Researcher: The target is a Spo0A C-terminal domain-containing protein from unclassified Bacillota.

Target sequence: MSDLDDILYQLGVYPTQRGYHITAVAVAIGRQEPEKLQMLTKWLYPAVALRCSCSSAAVERNLRATANRAWDTNSKLVSQIAQRELTGPPTAGDFVWMLCRHLSAQKKGA

Starting antibody Fv, heavy (HC) and light (LC) chains each numbered sequentially: VH: EVKLLESGGGLVQPGGSQKLSCAASGFTFSDYIMSWVRQAPGKGLEWIGEIRVNPRKKNYTPSLKDKFIISRDNAKNTLYLQMSKVRSEDTALYYCARPQKIAPAYWGQGTTLTVSS VL: DIVMTQAAFSNPVTLGTSASISCRSSKSLLSSNGNQFLYWYLQKPGQSPQLLIYQGSNLASGVPDRFSSSGSGTDFTLRISRVEAEDVGVYYCAQGYDPPFTFGGGTKLEIK

The predicted pose of the binder on its target:
Amino acid sequence: MSDLDDILYQLGVYPTQRGYHITAVAVAIGRQEPEKLQMLTKWLYPAVALRCSCSSAAVERNLRATANRAWDTNSKLVSQIAQRELTGPPTAGDFVWMLCRHLSAQKKGA
Amino acid sequence: EVKLLESGGGLVQPGGSQKLSCAASGFTFSDYIMSWVRQAPGKGLEWIGEIRVNPRKKNYTPSLKDKFIISRDNAKNTLYLQMSKVRSEDTALYYCARPQKIAPAYWGQGTTLTVSS
Amino acid sequence: DIVMTQAAFSNPVTLGTSASISCRSSKSLLSSNGNQFLYWYLQKPGQSPQLLIYQGSNLASGVPDRFSSSGSGTDFTLRISRVEAEDVGVYYCAQGYDPPFTFGGGTKLEIK
Repeated sequence: MSDLDDILYQLGVYPTQRGYHITAVAVAIGRQEPEKLQMLTKWLYPAVALRCSCSSAAVERNLRATANRAWDTNSKLVSQIAQRELTGPPTAGDFVWMLCRHLSAQKKGA
Repeated sequence: EVKLLESGGGLVQPGGSQKLSCAASGFTFSDYIMSWVRQAPGKGLEWIGEIRVNPRKKNYTPSLKDKFIISRDNAKNTLYLQMSKVRSEDTALYYCARPQKIAPAYWGQGTTLTVSS
Repeated sequence: DIVMTQAAFSNPVTLGTSASISCRSSKSLLSSNGNQFLYWYLQKPGQSPQLLIYQGSNLASGVPDRFSSSGSGTDFTLRISRVEAEDVGVYYCAQGYDPPFTFGGGTKLEIK
């Protein structure tokens, strides 16, 4: 599984869901501007909020809900992407971070 | 090599029940979403539904969800389709499939269910 | 449900020429990632369906590059250059944007 759309499908996150769009924007920004991943509330969430026309609080809530859905749907895959055995759903920030890391790492094996 | 082999078709009376099976090999069955697709004689393809890695998570074509139950037995590498209250329009070739990139990508040869009229 | 619409028949084609098969969806299949959740299948006579194109324009493994797909949003075209006798069959478009996964009605390709 090499692209975000397929990963999200496997995690039960569909294109028609609000969390899908917010996750896709967050991952795109985090991959393009990785420094924003270091300051979620100050840098990442406001940037996502601007692109999605919502508040930073709404970004965090949707990412958290999406991470919870992903965990409930396929916790094995979530743990594989995180590269560790998780005992529960990741935080909103960790969810975005691990997706960004996973997608970037797949390019080196080309 | 991914292999999918459907079985359990045959002749069924209207109002009856039938359970179809799909034996899977060549991959770690428990790691994959699985689906059923059917094709009535001379007609097109109709997606029935899918069962996810968490077997409590399923999606169905809405008109079929009250008639069909998809299940899996990961210990036996087997996907099931339980059908109830069958009607003549359920006569079809039933395919087992493994999705890749969302779409059914690996297909069995199908098993034919015939509902007598 | 997203409805996929195809004509039941294409015009018969001469071997070695190009063919086009059209498909329309009732809703846009374009995701926020810029990917099209559009798929094409070929079902040759007596065979199981074969995935040709996934996620808009990507060729499935083992599919020759004389197959291609174009279009965006709701209108899509499968193009077959240098049609061969083995290309005879029914072509289905399908969508994976929103469950349920749905197929078009199929378009039969015939050789003159």

Modeller: All structures and binding changes here are computer predictions, with nothing measured at the bench.

Researcher: What happens with HC I33L and LC F37D?

Modeller: Predicted affinity is far lower, and the model cannot place the antibody reliably. In the starting design, HC Ile33 rests on target Tyr9, and LC Phe37 on target Asp5 and Pro15. Aspartate would swap that ring for a negative charge beside Asp5, a plausible source of repulsion.

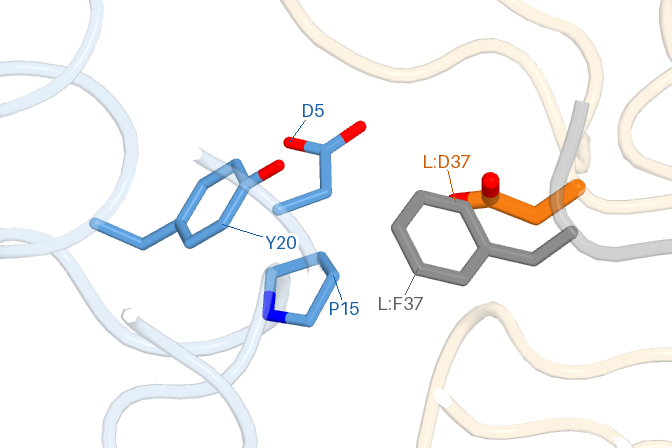
LC F37D near target Asp5, Pro15 and Tyr20, with the old side chain gray, the new one orange and target residues blue. Here and below, any dashes link polar atoms that lie close in one sampled model; the text counts only contacts that most of the models share.

Researcher: And HC K101R, in CDR-H3?

Modeller: Predicted binding is essentially unchanged, so the starting design remains the current lead. Arginine, like lysine, forms a salt bridge with target Asp3 and lies against Asp6, adding a backbone hydrogen bond there. Elsewhere, LC Asp98 loses its bond to target Thr16.

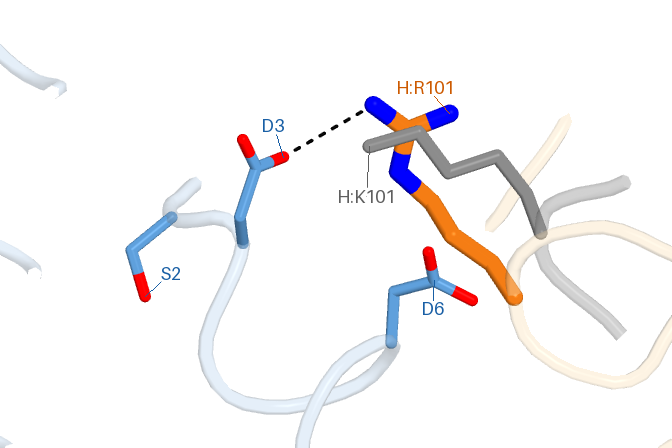
HC K101R with target Ser2, Asp3 and Asp6.

Researcher: What about LC S32I with LC G96L?

Modeller: Predicted affinity increases, making this the current lead. LC Ser32 touches target His21, whereas isoleucine also covers Tyr20, plausibly burying more ring surface. LC Leu96 makes no consistent contact, and HC Lys101 moves its salt bridge from target Asp3 to Asp6. Neither replacement can be credited separately.

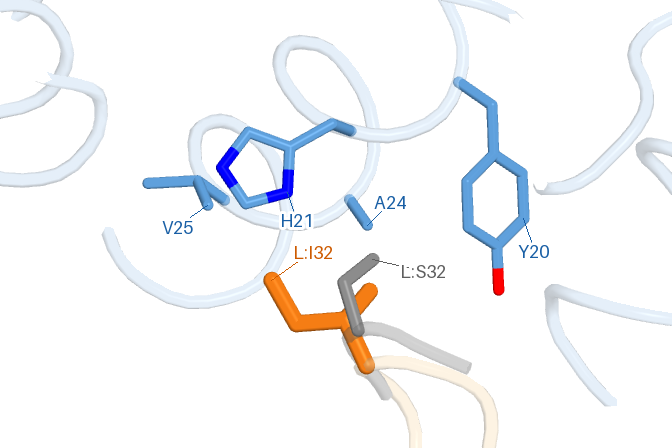
LC S32I with target Tyr20, His21, Ala24 and Val25.

Researcher: Take LC N35L, F37D and Q55K together.

Modeller: That is a large predicted loss, with no dependable binding arrangement. In the current lead, LC Asn35 hydrogen-bonds to target Asp3 and Asp5, and LC Gln55 to Asp6. Leucine cannot make such bonds, and LC Asp37 again threatens to repel target Asp5.

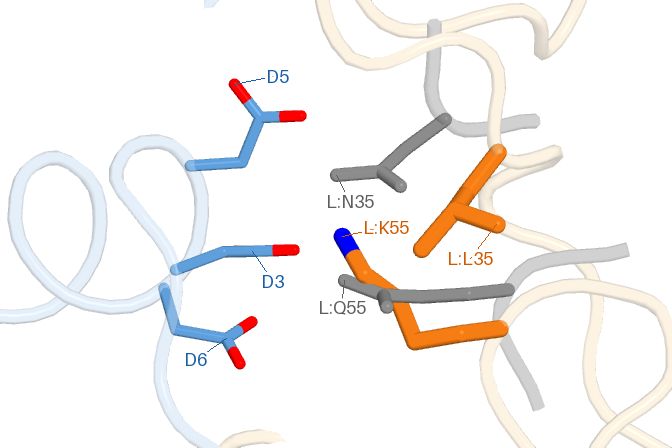
LC Q55K and N35L with target Asp3, Asp5 and Asp6.

Researcher: How do HC R52N, HC K101E and LC I32L fare?

Modeller: Predicted binding is improved, and the current lead takes all three. HC Asn52 trades arginine's bonds to target Tyr14 and the Tyr9 backbone for one to the Gln10 backbone, plus contact with Thr73. LC Leu32 extends its coverage to target Ala24. HC Glu101 bonds to target Ser2 but puts like charge near Asp6 where there was a salt bridge, so not every replacement necessarily helps.

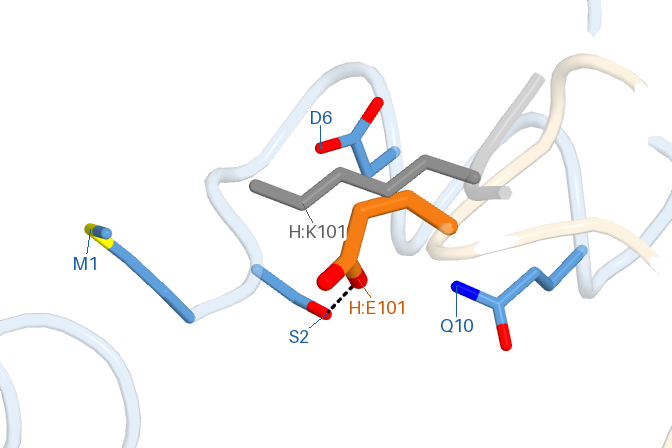
HC K101E with target Met1, Ser2, Asp6 and Gln10.

Researcher: What do HC E50I and LC L96V do?

Modeller: Predicted affinity decreases sharply. In the current lead, both positions lie against target Tyr9, and HC Glu50 also hydrogen-bonds to it. Isoleucine loses that hold and only grazes target Tyr14. A backbone bond between LC Val96 and target Tyr9 apparently cannot compensate.

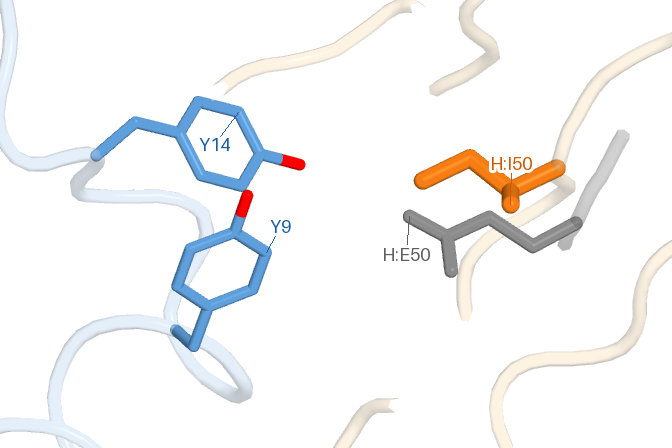
HC E50I with target Tyr9 and Tyr14.

Researcher: And LC L32F with LC L96D?

Modeller: This variant is less likely to bind, by the model. LC Phe32 reaches target Val25 but leaves Tyr20, while LC Asp96 scarcely meets target Tyr9. Losing contact with either ring could explain it.

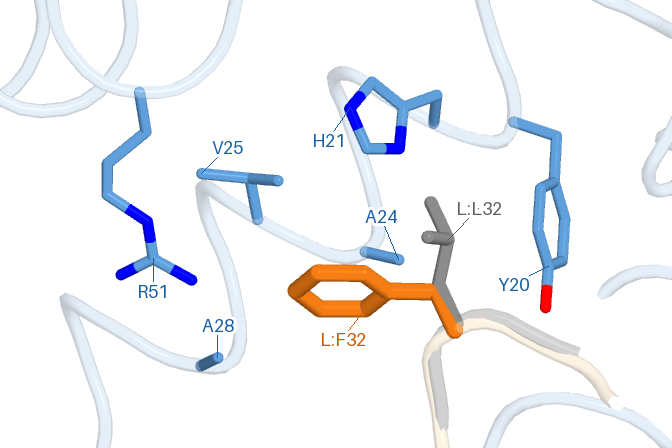
LC L32F with target Tyr20, His21, Ala24 and Val25.

Researcher: Consider HC N52T, HC V53N and LC Q55R.

Modeller: Predicted affinity is lower. LC Arg55 forms salt bridges with target Asp3 and Asp6, and HC Asn53 adds a hydrogen bond to target Asn74. However, HC Thr52 loses the bond to the target's Gln10 backbone. That may matter, but the contacts do not clearly explain the decline.

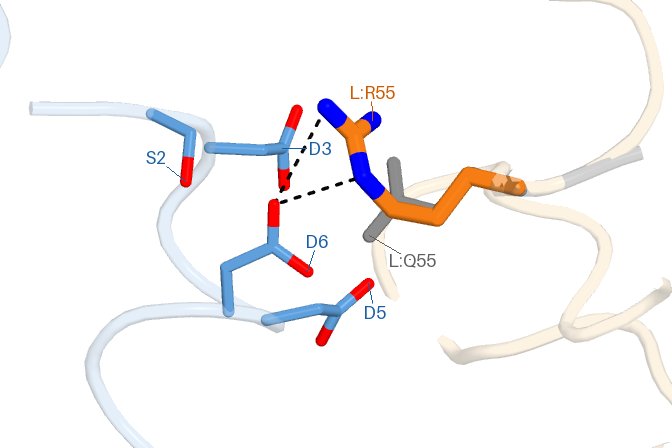
LC Q55R with target Asp3, Asp5 and Asp6.

Researcher: What about HC V53S and K57V, both in CDR-H2?

Modeller: Predicted binding is greatly reduced. HC Ser53 hydrogen-bonds to target Asn74, where valine simply nestles. HC Val57 still touches target Thr73 but lacks lysine's salt bridge to Asp72, and the backbone pairing of HC Asn54 with target Thr73 disappears. The loop's grip probably loosens.

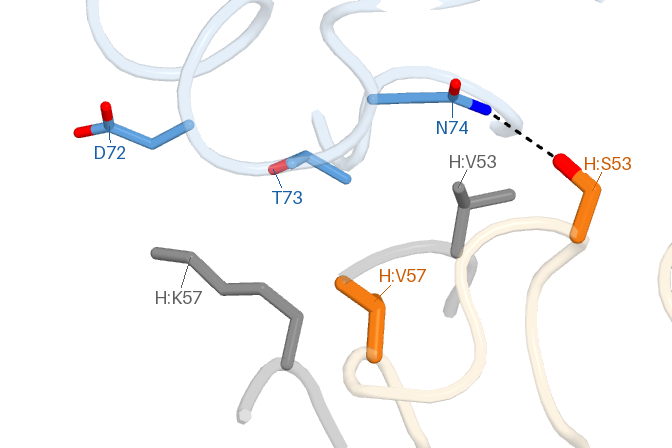
HC K57V and V53S with target Asp72, Thr73 and Asn74.

Researcher: And HC I33L with LC S31A?

Modeller: The result is a large predicted loss. HC Ile33 contacts target Tyr9 and Gln10, while leucine here only brushes Tyr9. Alanine lacks the hydroxyl with which LC Ser31 bonds to target Asp5, and nearby CDR-L1 contacts also fall away.

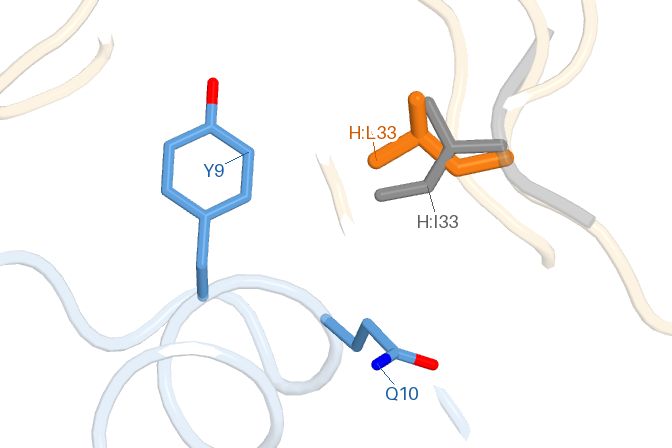
HC I33L with target Tyr9 and Gln10.

Researcher: What does HC I33L do alone?

Modeller: Predicted affinity stays about level, and the current lead keeps isoleucine. Leucine holds target Tyr9, though not Gln10. This suggests the previous loss comes from LC S31A, alone or in combination.

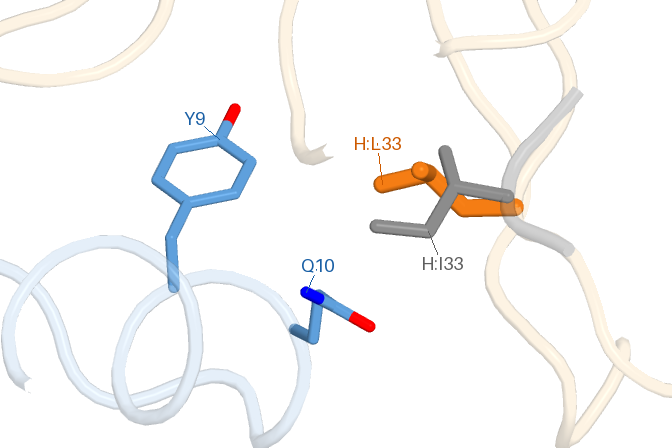
HC I33L alone, beside target Tyr9 and Gln10.

Researcher: How about HC E101K with LC S31Y?

Modeller: Predicted affinity is much lower. HC Lys101 exchanges the bond to target Ser2 for a salt bridge with Asp3. LC Tyr31 gives up target Asp5 and lies against Tyr20 and Ala24, while LC Leu32 loses Tyr20. Earlier leads tolerate the lysine, so the bulky tyrosine is the likelier cause.

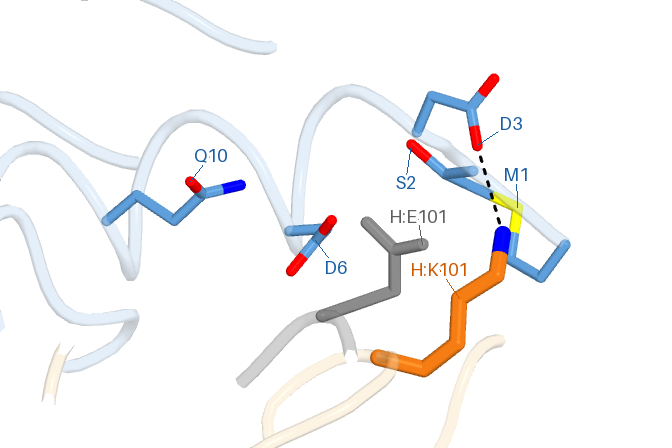
HC E101K with target Ser2, Asp3 and Asp6.

Researcher: And HC N54D with LC Y54P?

Modeller: Predicted binding is heavily reduced. HC Asn54 hydrogen-bonds to target Asp72 and Thr73, but aspartate hardly reaches them, perhaps because its side chain cannot donate a bond and repels Asp72. LC position 54 has no consistent target contact either way, although proline could distort the framework.

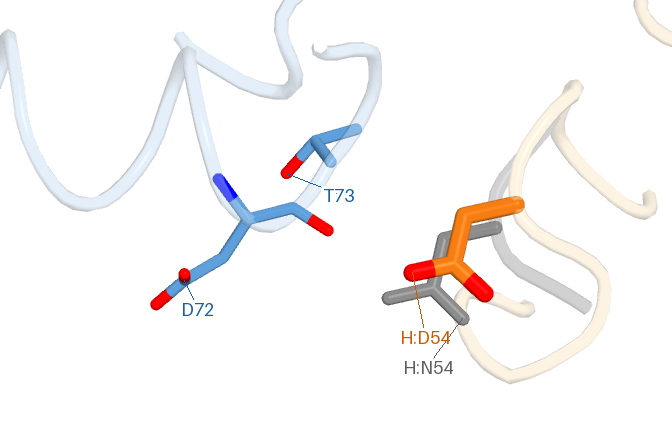
HC N54D with target Asp72 and Thr73.

Researcher: What does LC P99V do, in CDR-L3?

Modeller: Predicted affinity decreases. Proline sits against target Tyr9 and Tyr14, and valine holds neither. Some HC contacts with target Tyr9 and Gln10 also vanish, suggesting that the rigid proline helps seat both chains.

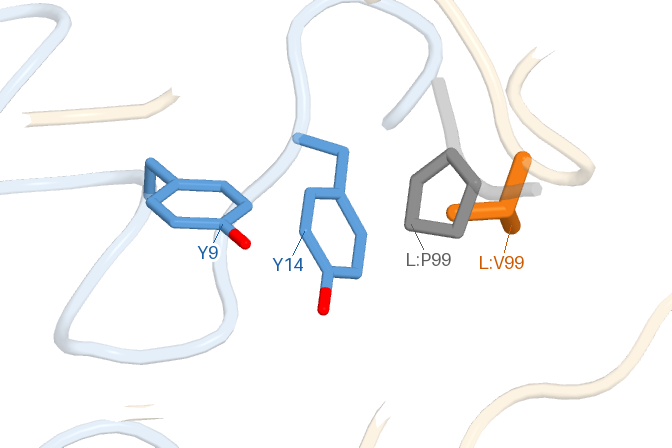
LC P99V with target Tyr9 and Tyr14.

Researcher: And LC Y97S, in the same loop?

Modeller: It brings a predicted gain and joins the current lead. Tyrosine rests on target Pro15 and Thr16, while serine makes only glancing contacts. LC Asp98 now reaches target Pro15 and bonds to the Thr16 backbone, and LC Asn33 meets target Leu4. Removing the ring may let its neighbours settle closer.

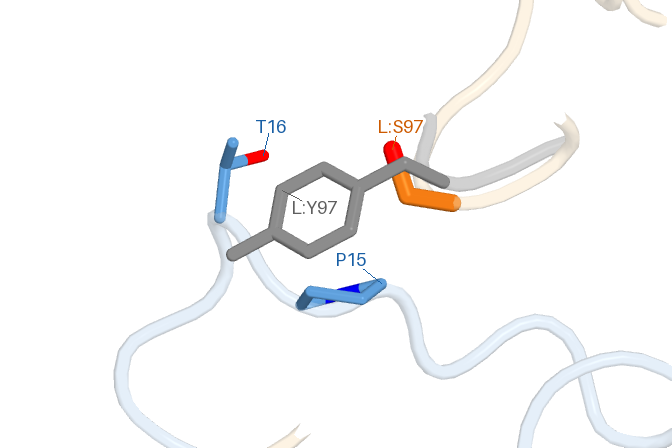
LC Y97S with target Pro15 and Thr16.

Researcher: Take HC I33V, LC S31G and LC F37W.

Modeller: By the model, this variant is far less likely to bind, and its placement is uncertain. Glycine removes the hydroxyl that bonds to target Asp5, tryptophan may crowd Asp5 and Pro15, and valine offers Tyr9 less surface. Their effects cannot be separated.

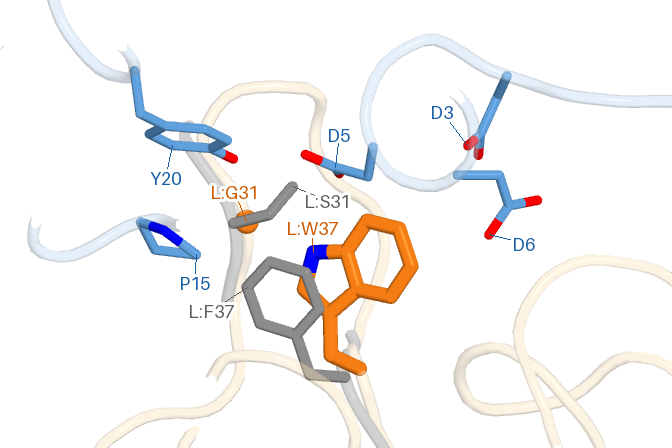
LC F37W and S31G laid onto the earlier design's pose, near target Asp5, Pro15 and Tyr20.

Researcher: What about HC D31E, in CDR-H1?

Modeller: Predicted binding is practically unchanged, so aspartate stays. Glutamate still touches target Lys76 but drops the salt bridge, which therefore seems to contribute little.

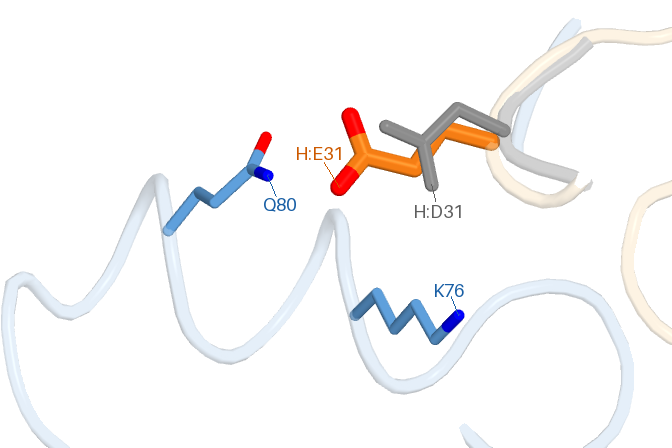
HC D31E with target Lys76 and Gln80.

Researcher: And HC N52R with LC L96D?

Modeller: Predicted affinity decreases steeply, and no trustworthy arrangement emerges. The variant removes HC Asn52, which bonds to the target's Gln10 backbone, and LC Leu96, which lies against target Tyr9. Earlier leads tolerate arginine, whereas both variants with LC Asp96 show predicted losses, so charge beside that ring is suspect.

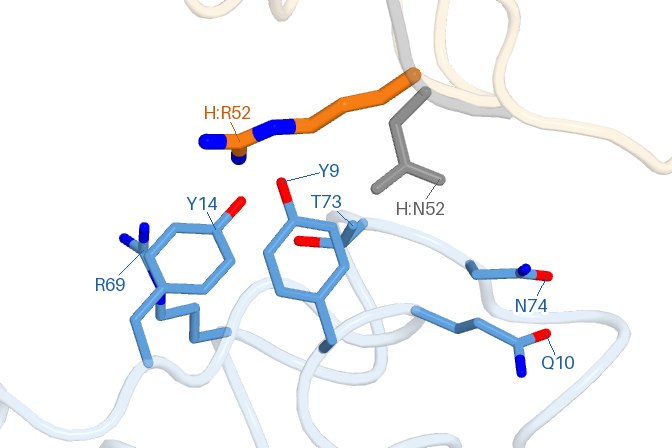
HC N52R laid onto the earlier design's pose, near target Tyr9, Gln10, Tyr14 and Thr73.

Researcher: Which design is best overall?

Modeller: The one carrying HC R52N and K101E with LC S32L, G96L and Y97S. Its predicted affinity is far higher than the starting design's, and its interface is confidently modelled.

Final sequence: VH: EVKLLESGGGLVQPGGSQKLSCAASGFTFSDYIMSWVRQAPGKGLEWIGEINVNPRKKNYTPSLKDKFIISRDNAKNTLYLQMSKVRSEDTALYYCARPQEIAPAYWGQGTTLTVSS VL: DIVMTQAAFSNPVTLGTSASISCRSSKSLLSLNGNQFLYWYLQKPGQSPQLLIYQGSNLASGVPDRFSSSGSGTDFTLRISRVEAEDVGVYYCAQLSDPPFTFGGGTKLEIK

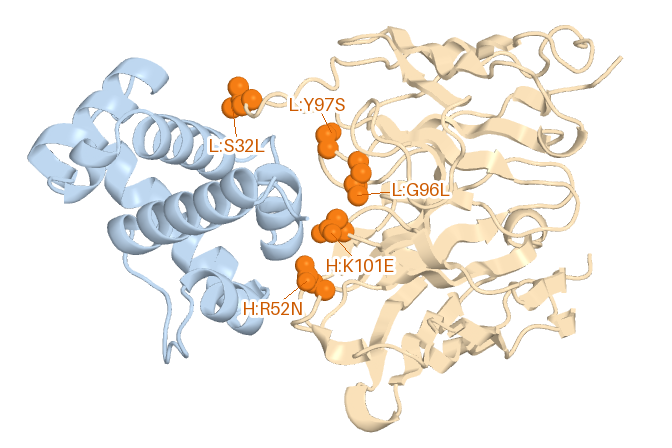
The final complex, with the target pale blue, the antibody pale orange and side chains that differ from the start as orange spheres.

Researcher: What does this target want from a binder?

Modeller: The predictions favor surrounding target Tyr9 with nonpolar side chains at HC 33, HC 102, LC 96 and LC 99, alongside a hydrogen bond from HC Glu50. Around target Asp3, Asp5 and Asp6, they favor neutral donors: LC Ser31, Asn33, Asn35 and Gln55. Extra positive charge there brings no evident predicted gain.

LC Leu32 suits target Tyr20, His21 and Ala24, and LC Phe37 covers target Pro15. A small serine at LC 97 appears to help LC Asp98 reach target Thr16. HC Asn52, Val53, Asn54 and Lys57 hold target Asp72 to Asn74.

The predictions argue against replacing LC Pro99 with valine. Less certainly, since these replacements come in combinations, they disfavor losing LC Ser31 or HC Glu50, and placing aspartate at LC 37, LC 96 or HC 54.